# Swapping side chains on a nanobody that binds Hfq

The target is the RNA-binding protein Hfq from an unclassified Cyanobacteriota; the sequence may be one domain of it.

Target sequence: MELSPGIPSVRQLQAIIREQRLIELKLVVGEVLKGQLVWQDNLFLNLRSEGQSYMVSRLAIAYIQLL

Starting binder, a nanobody, numbered sequentially along the chain: QVQLQESGGGLVQAGGSLRLSCAASGSLSRFNQVGWYRQAPGKQRELVAVIANKRITYADSVKGRFTISRDNAKNTVYLQMDSLRPEDTAVYYCNAFSNPDNIEDYWGQGTQVTVSS

The predicted pose of the binder on its target:
Amino acid sequence: MELSPGIPSVRQLQAIIREQRLIELKLVVGEVLKGQLVWQDNLFLNLRSEGQSYMVSRLAIAYIQLL
Amino acid sequence: QVQLQESGGGLVQAGGSLRLSCAASGSLSRFNQVGWYRQAPGKQRELVAVIANKRITYADSVKGRFTISRDNAKNTVYLQMDSLRPEDTAVYYCNAFSNPDNIEDYWGQGTQVTVSS
């Protein structure tokens, strides 16, 4: 299922990906990951942090902070 | 396929300077991120400095002391390291990384930087 570009969060995340903005992901388990988003789909955000790639479940994210 | 070769590492006294170079065998202009990471023995690899599109990001521990630059005509990325401290001792790796349509993730073999007190 493709992401809908009419959804504001999808549009903002695509801009963050396109511009390679530095962000922090706060996970619901309390962990913080810092890096740049590589791609997104319906289920996951791919974050590159410290040279490592993480597929982070959208459901595991508490919030995203632009840095 | 791109090959990356770091150079410029060595032994230097605290307070000194080094300039690292990363020569690429092909064009760097297609990569979304190019930059430098480092890994000290027994530690995880950490970001040092990255050029992501038009933004430059530095690790907090190196801000004001290190400067990253690139020369696309020479396919080279540089890291000027000033005011070196013993905690900067690590193997420094060059990296070039592209976006998801053409995911490419190339690493150099690393160059050792050792800062003596």

Every structure and every outcome below is computed, from predicted complexes judged at the binding interface; none is measured.

1. Good or bad for binding: Ala52His, Phe97Met and Pro100Arg together? Bad, by prediction, so the starting design stays the baseline. Ala52, in CDR2, rests on the target's Gln20. In CDR3, Phe97 covers the target's Val38 and Arg48, and Pro100 touches its Trp39. The variant's own placement is too uncertain to read new contacts from. One possible reason is size: His is much bulkier than Ala, and may crowd the spot beside Gln20.

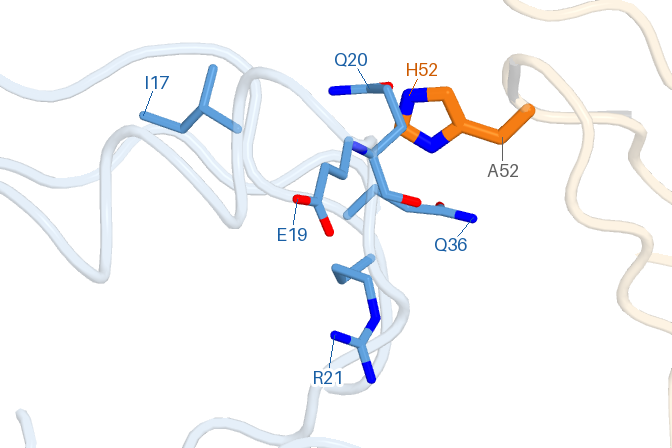
Close-up of Ala52His, laid onto the earlier design's pose, with the old side chain gray, the new one orange and target residues Ile17, Glu19, Gln20, Arg21 and Gln36 blue. Throughout, dashed lines are the polar contacts of just the one model drawn; some don't hold up in repeat predictions, and the text doesn't count them.

2. Would Gln33Arg, Arg55Lys and Phe97Leu make the binder better? Probably not; the trio is predicted to be worse, and the baseline stands. Gln33, in CDR1, hydrogen-bonds to the target's Gln20. Arg55, in CDR2, forms a salt bridge with the target's Glu19, though it also sits near the like-charged Arg21. Phe97 covers Val38 and Arg48. The model gives no trustworthy view of the replacements. Leu is smaller than Phe and has no ring, so it may cover that patch less well, but three swaps share the result.

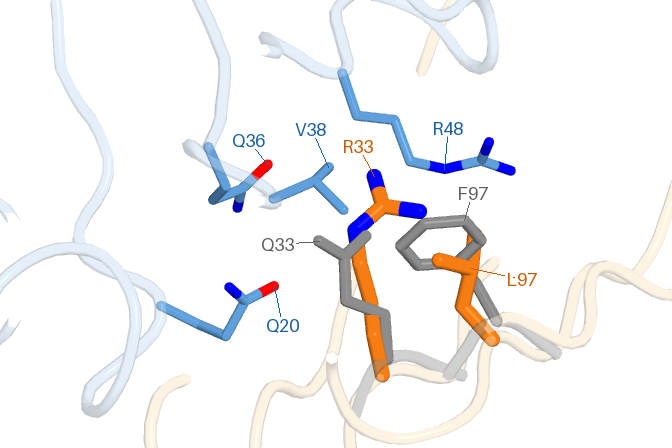
Close-up of Gln33Arg and Phe97Leu, laid onto the earlier design's pose, with target residues Gln20, Gln36, Val38 and Arg48.

3. Say what Ala52Arg, Thr57His and Ile103Phe do to the interaction with the target. They are predicted to loosen it, and the baseline is unchanged. Ala52 lies against the target's Gln20. Thr57, also in CDR2, makes only marginal contact with Leu22 and Gln36, and Ile103, in CDR3, only grazes Trp39. The new contacts cannot be read reliably. Arg, like His before it, is far larger than Ala, so crowding at position 52 is again a plausible reason, though not an isolated one.

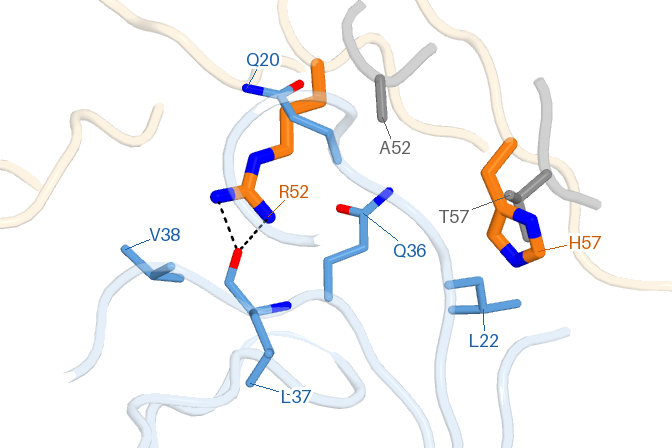
Close-up of Ala52Arg and Thr57His, with target residues Gln20, Leu22, Gln36, Leu37 and Val38.

4. Claim: the variant with Asn53Trp, Phe97Trp and Pro100Tyr and the running best bind the target about equally. True or false? False; the variant is predicted to bind worse, and the baseline holds. Asn53, in CDR2, hydrogen-bonds to the backbone of the target's Arg18 and rests on Gln20. Phe97 and Pro100 have the CDR3 contacts already described. How the three aromatic newcomers sit is unclear. Trp is much larger than Asn and less suited to hydrogen bonding, which may hurt at position 53. Trp97 keeps an aromatic ring, yet that does not rescue the set.

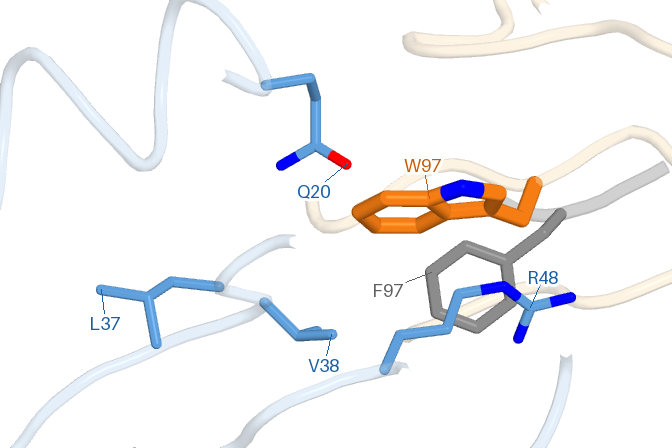
Close-up of Phe97Trp, with target residues Gln20, Leu37, Val38 and Arg48.

5. Is the variant with Gln33Ser, Lys54Gly and Thr57Asn a stronger binder? Yes, it is predicted to be stronger, and it becomes the new baseline. Ser33 rests on the target's Gln20 and hydrogen-bonds to Gln36, where Gln33 had bonded to Gln20. Asn57 now sits firmly against Leu22, which Thr57 only grazed. Position 54, in CDR2, has no steady contact before or after. Elsewhere, the binder's Asn32 gains a hydrogen bond to the backbone of Arg18, Leu47 gains contact with Leu22, and Asn53 gains a hydrogen bond to Glu19. The small, polar Ser probably suits the neighboring Gln side chains, but the three swaps cannot be credited separately.

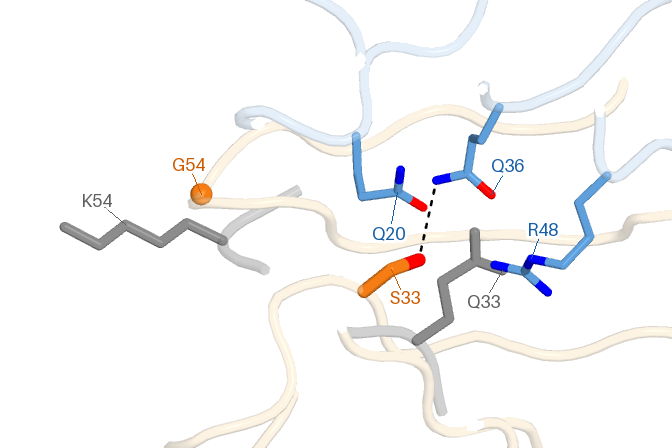
Close-up of Gln33Ser and Lys54Gly, with target residues Gln20, Gln36 and Arg48.

6. Is binding to the target preserved in the variant with Ser33Met and Ala52Val? No, it is predicted to be reduced, and the baseline remains. Met33 lies on the target's Gln36 and Arg48, giving up Ser33's contact with Gln20 and its hydrogen bond to Gln36. Val52 still rests on Gln20, as Ala52 did. The gains that Asn32, Leu47 and Asn53 made in the previous step vanish too. Met is a poor hydrogen-bonding partner, which may be why it fits less well among these polar residues.

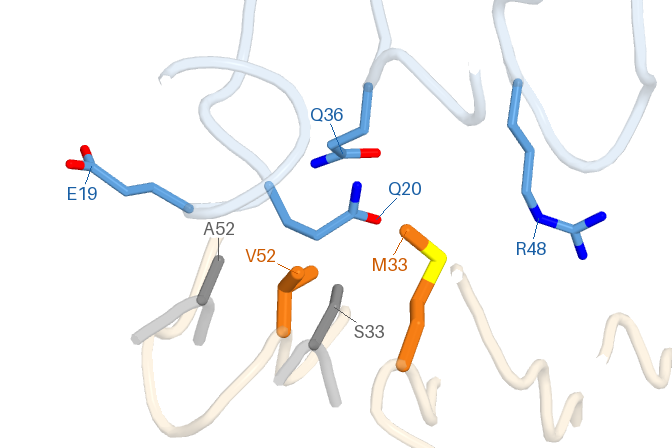
Close-up of Ser33Met and Ala52Val, with target residues Glu19, Gln20, Gln36 and Arg48.

7. Good or bad for binding: Ser33Gln, Asn53His and Phe97Glu? Bad, and by a large predicted margin; the baseline stays put. In this baseline Asn53 hydrogen-bonds to the backbone of Arg18 and Glu19 and to the side chain of Glu19, which it also touches. Phe97 now reaches the target's Gln20 as well as Val38 and Arg48. The variant's contacts are too uncertain to describe. Glu97 might look attractive beside the positive Arg48, but a charged side chain is probably a poor replacement for Phe against the greasy Val38.

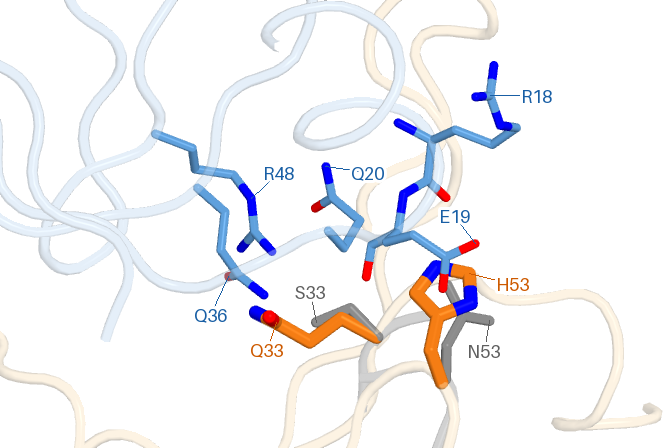
Close-up of Asn53His and Ser33Gln, laid onto the earlier design's pose, with target residues Arg18, Glu19, Gln20, Gln36 and Arg48.

8. Would Val50Ser and Phe97His make the binder better? Probably not; the pair is predicted to be far worse, and the baseline is kept. Val50, in CDR2, has only slight contact with the target's Gln36, while Phe97 spans Gln20, Val38 and Arg48. No dependable picture of the new side chains emerges. His keeps a ring but is smaller and more polar than Phe, so it likely covers Val38 less well. Ser50 may contribute too.

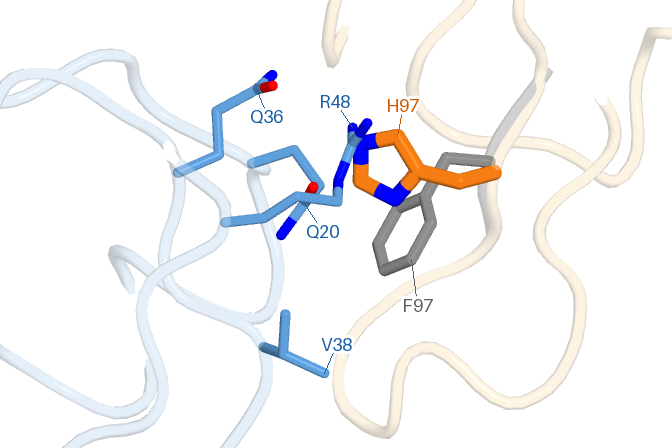
Close-up of Phe97His, laid onto the earlier design's pose, with target residues Gln20, Gln36, Val38 and Arg48.

9. Say what Val50Lys, Asn53Lys and Phe97Tyr do to the interaction with the target. They are predicted to loosen it greatly, so the baseline does not move. At stake are Val50's light touch on Gln36, Asn53's hydrogen bonds around Arg18 and Glu19, and Phe97's broad contact. The replacements cannot be placed with confidence. Tyr is simply Phe with a hydroxyl added, so the greater suspicion may fall on the two Lys swaps, which bring positive charge into CDR2, but nothing here separates them.

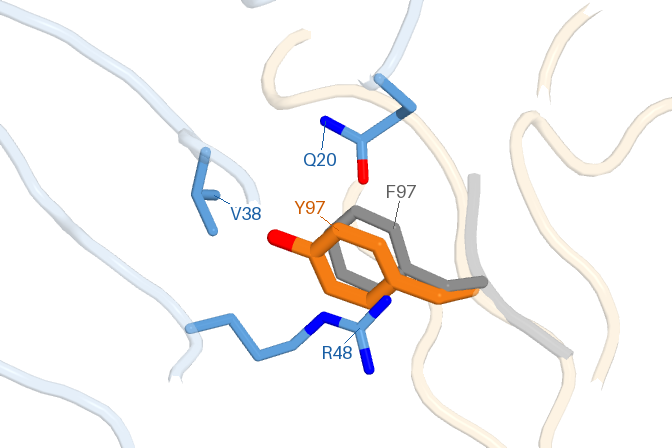
Close-up of Phe97Tyr, laid onto the earlier design's pose, with target residues Gln20, Val38 and Arg48.

10. Claim: the variant with Val50Tyr and Phe97Asp and the running best bind the target about equally. True or false? False; the variant is predicted to bind far worse, and the baseline survives. Val50 is at the edge of contact with the target's Gln36, and Phe97 is in the middle of the CDR3 contact with Gln20, Val38 and Arg48. Their replacements have no reliable placement. Asp is short and charged, so it probably cannot replace Phe's greasy contact with Val38, even with Arg48 nearby.

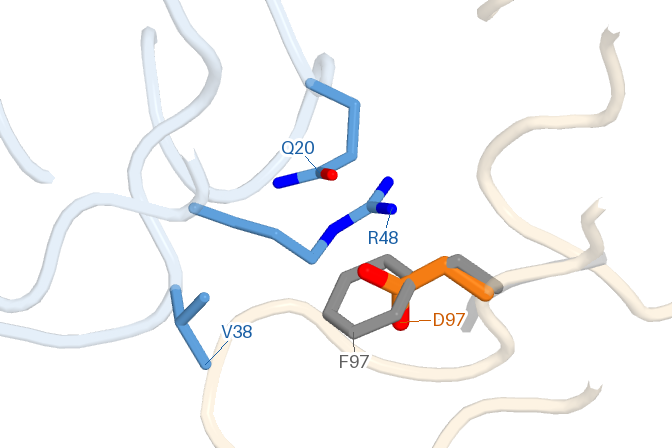
Close-up of Phe97Asp, laid onto the earlier design's pose, with target residues Gln20, Val38 and Arg48.

11. Is the variant with Val34Leu and Asn53Ser a stronger binder? Yes, by prediction, and it is the new baseline. Position 34, in CDR1, has no steady contact with the target as Val or as Leu. Ser53 hydrogen-bonds to the backbone of the target's Glu19 and touches that residue, but the bonds Asn53 made to the backbone of Arg18 and the side chain of Glu19 are gone. The contacts therefore shrink while the prediction improves, and they do not explain why.

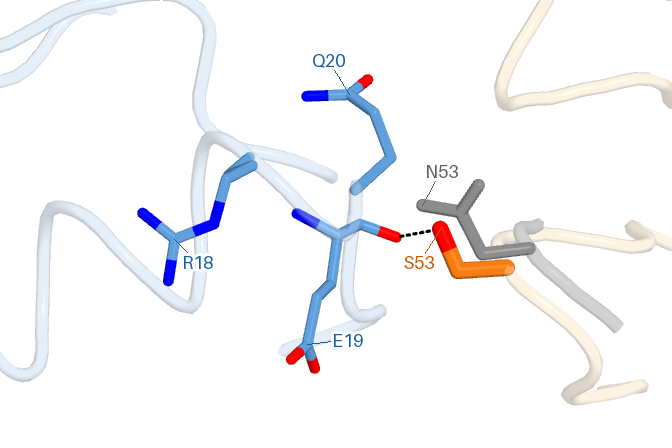
Close-up of Asn53Ser, with target residues Arg18, Glu19 and Gln20.

12. Is binding to the target preserved in the variant with Ser33Ala, Phe97Asn and Asp105Asn? No, it is predicted to be much reduced, and the baseline stays. Ser33 touches Gln20 and hydrogen-bonds to Gln36; Phe97 covers Gln20, Val38 and Arg48; Asp105, in CDR3, is only marginally in contact with Arg48. The new arrangement is not resolved well enough to read. Ala lacks the hydroxyl that lets Ser33 hydrogen-bond, which may be part of the loss, alongside the other two swaps.

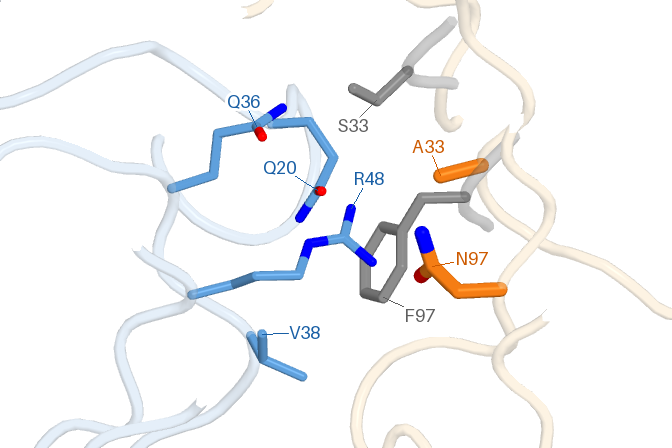
Close-up of Phe97Asn and Ser33Ala, with target residues Gln20, Gln36, Val38 and Arg48.

13. Good or bad for binding: Asn99Leu, Pro100Glu and Asn102Pro? Good, according to the prediction, and the baseline moves to this variant. Asn99, in CDR3, rests on the target's Gln20 and hydrogen-bonds to the backbone of Val38. Leu99 gives up that bond but lies against Ile17, Arg18, Gln20 and Val38. Positions 100 and 102 have no steady contact before or after. Two hydrogen bonds elsewhere disappear: Asn32 to the backbone of Arg18, and Arg45 to the backbone of Gly51. Leu's greasy side chain probably suits Ile17 and Val38, though the three swaps were not separated.

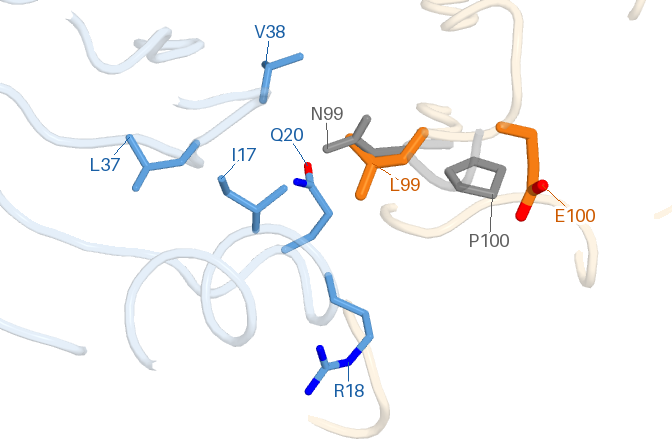
Close-up of Asn99Leu and Pro100Glu, with target residues Ile17, Arg18, Gln20, Leu37 and Val38.

14. Would Asn32Phe and Asp105Leu make the binder better? Probably not; it looks far worse in the prediction, and the baseline is retained. Asn32, in CDR1, now only brushes the target's Arg18 and Gln20, and Asp105 only brushes Arg48. Neither replacement has a trustworthy position. Both swaps exchange a polar side chain for a greasy one beside polar or charged target residues, a likely mismatch. Light contact, then, does not mean a position is free to change.

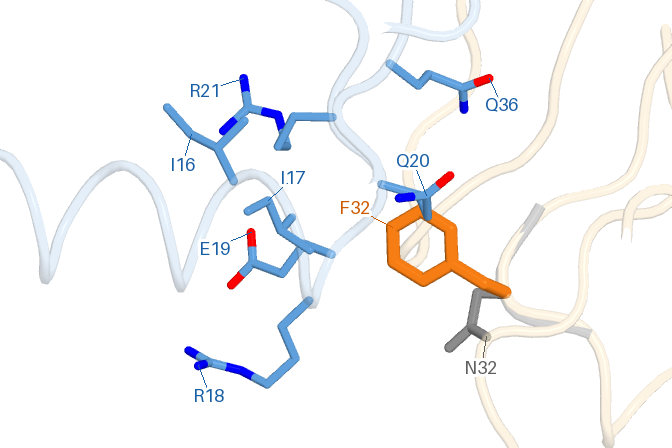
Close-up of Asn32Phe, laid onto the earlier design's pose, with target residues Ile16, Ile17, Arg18, Glu19, Gln20, Arg21 and Gln36.

15. Say what Arg55Tyr and Asn57Tyr do to the interaction with the target. They are predicted to loosen it, and the baseline remains in place. Tyr55 still lies on the target's Arg21 but loses Arg55's salt bridge with Glu19. Tyr57 keeps Asn57's contact with Leu22 and adds one with Leu67, plus a hydrogen bond to Lys34. Those additions do not pay off overall. The missing salt bridge is a plausible reason, since Tyr carries no positive charge to offer Glu19.

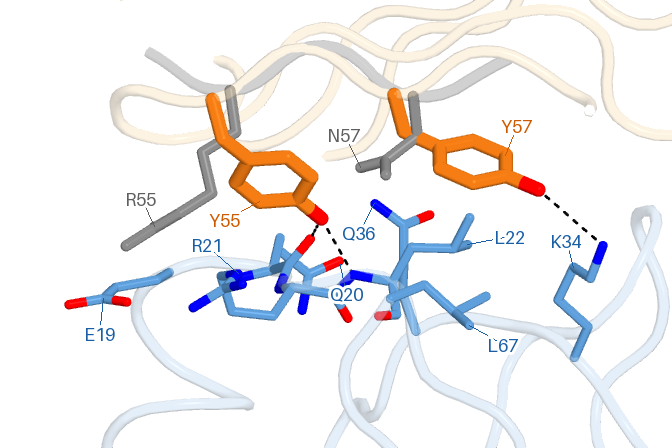
Close-up of Arg55Tyr and Asn57Tyr, with target residues Glu19, Gln20, Arg21, Leu22, Lys34, Gln36 and Leu67.

16. Claim: the variant with Ser33Tyr and Leu99Ala and the running best bind the target about equally. True or false? False; the variant is predicted to bind far worse, and the baseline is untouched. Ala99 touches only Val38, where Leu99 also reached Ile17, Arg18 and Gln20. Tyr33 hydrogen-bonds to Gln20 and lies on Gln20 and Val38, without Ser33's bond to Gln36. The whole binder shifts: Tyr37, Arg55 and Asn57 pick up contacts, while Leu47 loses Leu22 and Ser53 loses Glu19. Ala is probably too small to fill Leu99's place, though bulky Tyr33 may share the blame.

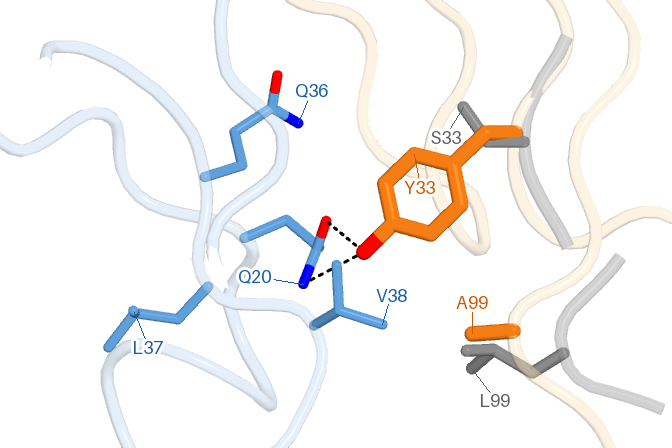
Close-up of Ser33Tyr and Leu99Ala, with the old binder laid onto the new pose and target residues Gln20, Gln36, Leu37 and Val38.

17. Is the variant with Arg55Thr, Phe97Gln and Ile103Val a stronger binder? No, it is predicted to be a much weaker one, and the baseline carries on. Gln97 hydrogen-bonds to the target's Arg48 but loses Phe97's contact with Gln20 and Val38. Thr55 touches Glu19 without a salt bridge, and Val103 loses Ile103's contact with Val38. The binder shifts; Tyr37 gains contacts with Gln36 and Arg48, while Ser33 loses its bond to Gln36 and Leu47 its contact with Leu22. The likely cost is greasy cover over Val38, which one polar bond does not replace.

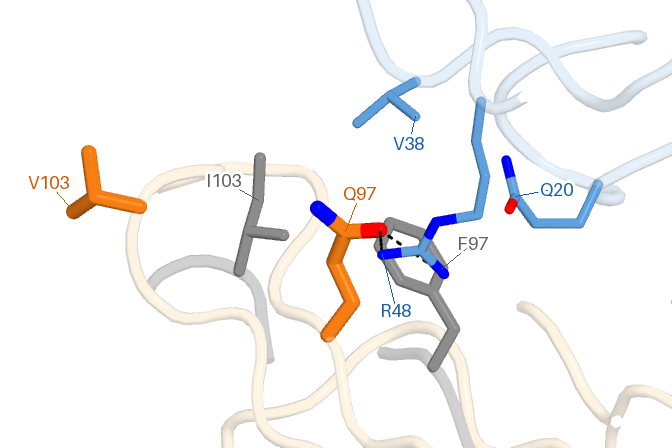
Close-up of Phe97Gln and Ile103Val, with target residues Gln20, Val38 and Arg48.

18. Is binding to the target preserved in the variant with Ser33Gln and Leu34Val? No, it is predicted to be greatly reduced, and the baseline stands. Gln33 hydrogen-bonds to the target's Gln20 but loses Ser33's bond to Gln36. Position 34 still has no steady contact. Elsewhere, Leu47 leaves Leu22 and Ser53 loses its contacts with Glu19, while Tyr37 gains Gly51. The longer Gln may fit less neatly than Ser, but the pair was changed together, and how position 34 matters is not visible in the contacts.

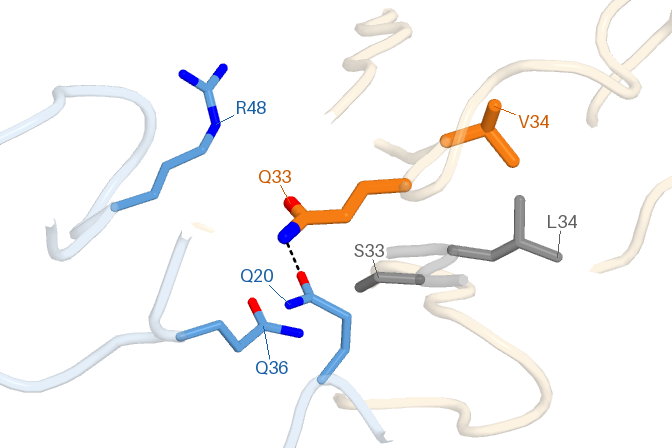
Close-up of Ser33Gln and Leu34Val, with target residues Gln20, Gln36 and Arg48.

19. Good or bad for binding: Arg55Ser, Asn57Gln and Phe97Val? Bad, with a large predicted loss, so the baseline is kept. Arg55 has its salt bridge with the target's Glu19, Asn57 its contact with Leu22, and Phe97 its cover over Gln20, Val38 and Arg48. The new side chains cannot be located with confidence. Ser55 has no charge to pair with Glu19, a probable part of the loss, and the smaller Val97 may add to it.

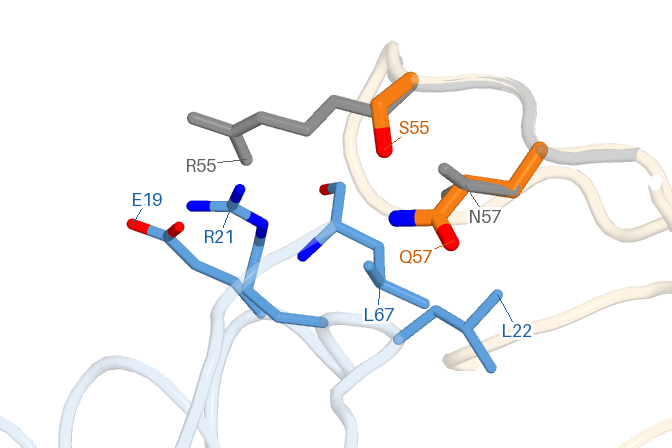
Close-up of Asn57Gln and Arg55Ser, laid onto the earlier design's pose, with target residues Glu19, Arg21, Leu22 and Leu67.

The best design is therefore the baseline set at step 13. It is predicted to be far better than the starting nanobody, with moderate confidence in its interface.

Final binder sequence: QVQLQESGGGLVQAGGSLRLSCAASGSLSRFNSLGWYRQAPGKQRELVAVIASGRINYADSVKGRFTISRDNAKNTVYLQMDSLRPEDTAVYYCNAFSLEDPIEDYWGQGTQVTVSS

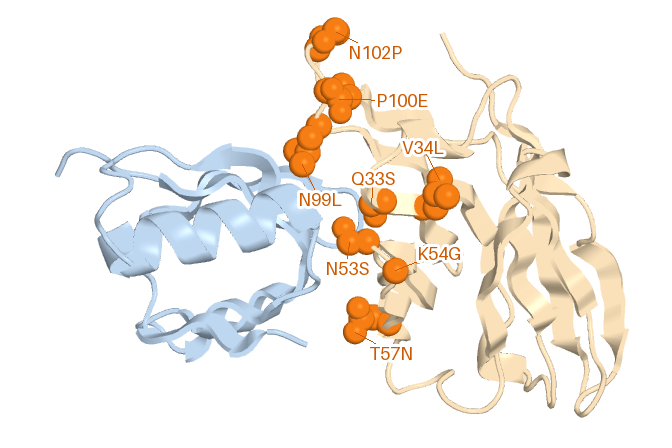
The whole final complex, with the target pale blue, the binder pale orange and the side chains that differ from the start shown as orange spheres.

What does this target want from a binder? The predictions favor a greasy CDR3 center: Phe97 over Gln20, Val38 and Arg48, Leu99 over Ile17, Arg18, Gln20 and Val38, and Ile103 against Val38. Every replacement of Phe97 fared worse, whether greasy, aromatic, polar or charged, though always alongside other swaps. Leu99 came in with a gain, and cutting it to Ala came with a large loss.

Around that center, the predictions favor small or polar side chains in CDR1 and CDR2. Ser33 sits between Gln20 and Gln36, and no set that replaced it did well. Small Ala52 suits Gln20, Ser53 suits Glu19, and Asn57 suits Leu22. Arg55 pairs with the negative Glu19; Lys, Tyr, Thr and Ser there all appeared in losing sets, so positive charge alone may not be enough. Leu47 and Asn95 also hold on, to Glu50 and Arg48, but neither was varied.

What to avoid, on these predictions, is bulk at position 52, large or positively charged side chains at 53, and polar or charged replacements for Phe97. Light contact is no license either: sets that changed Val50, Asn32 or Asp105 all did worse. Since no swap was tried alone, each of these lessons is a lean, not a proof.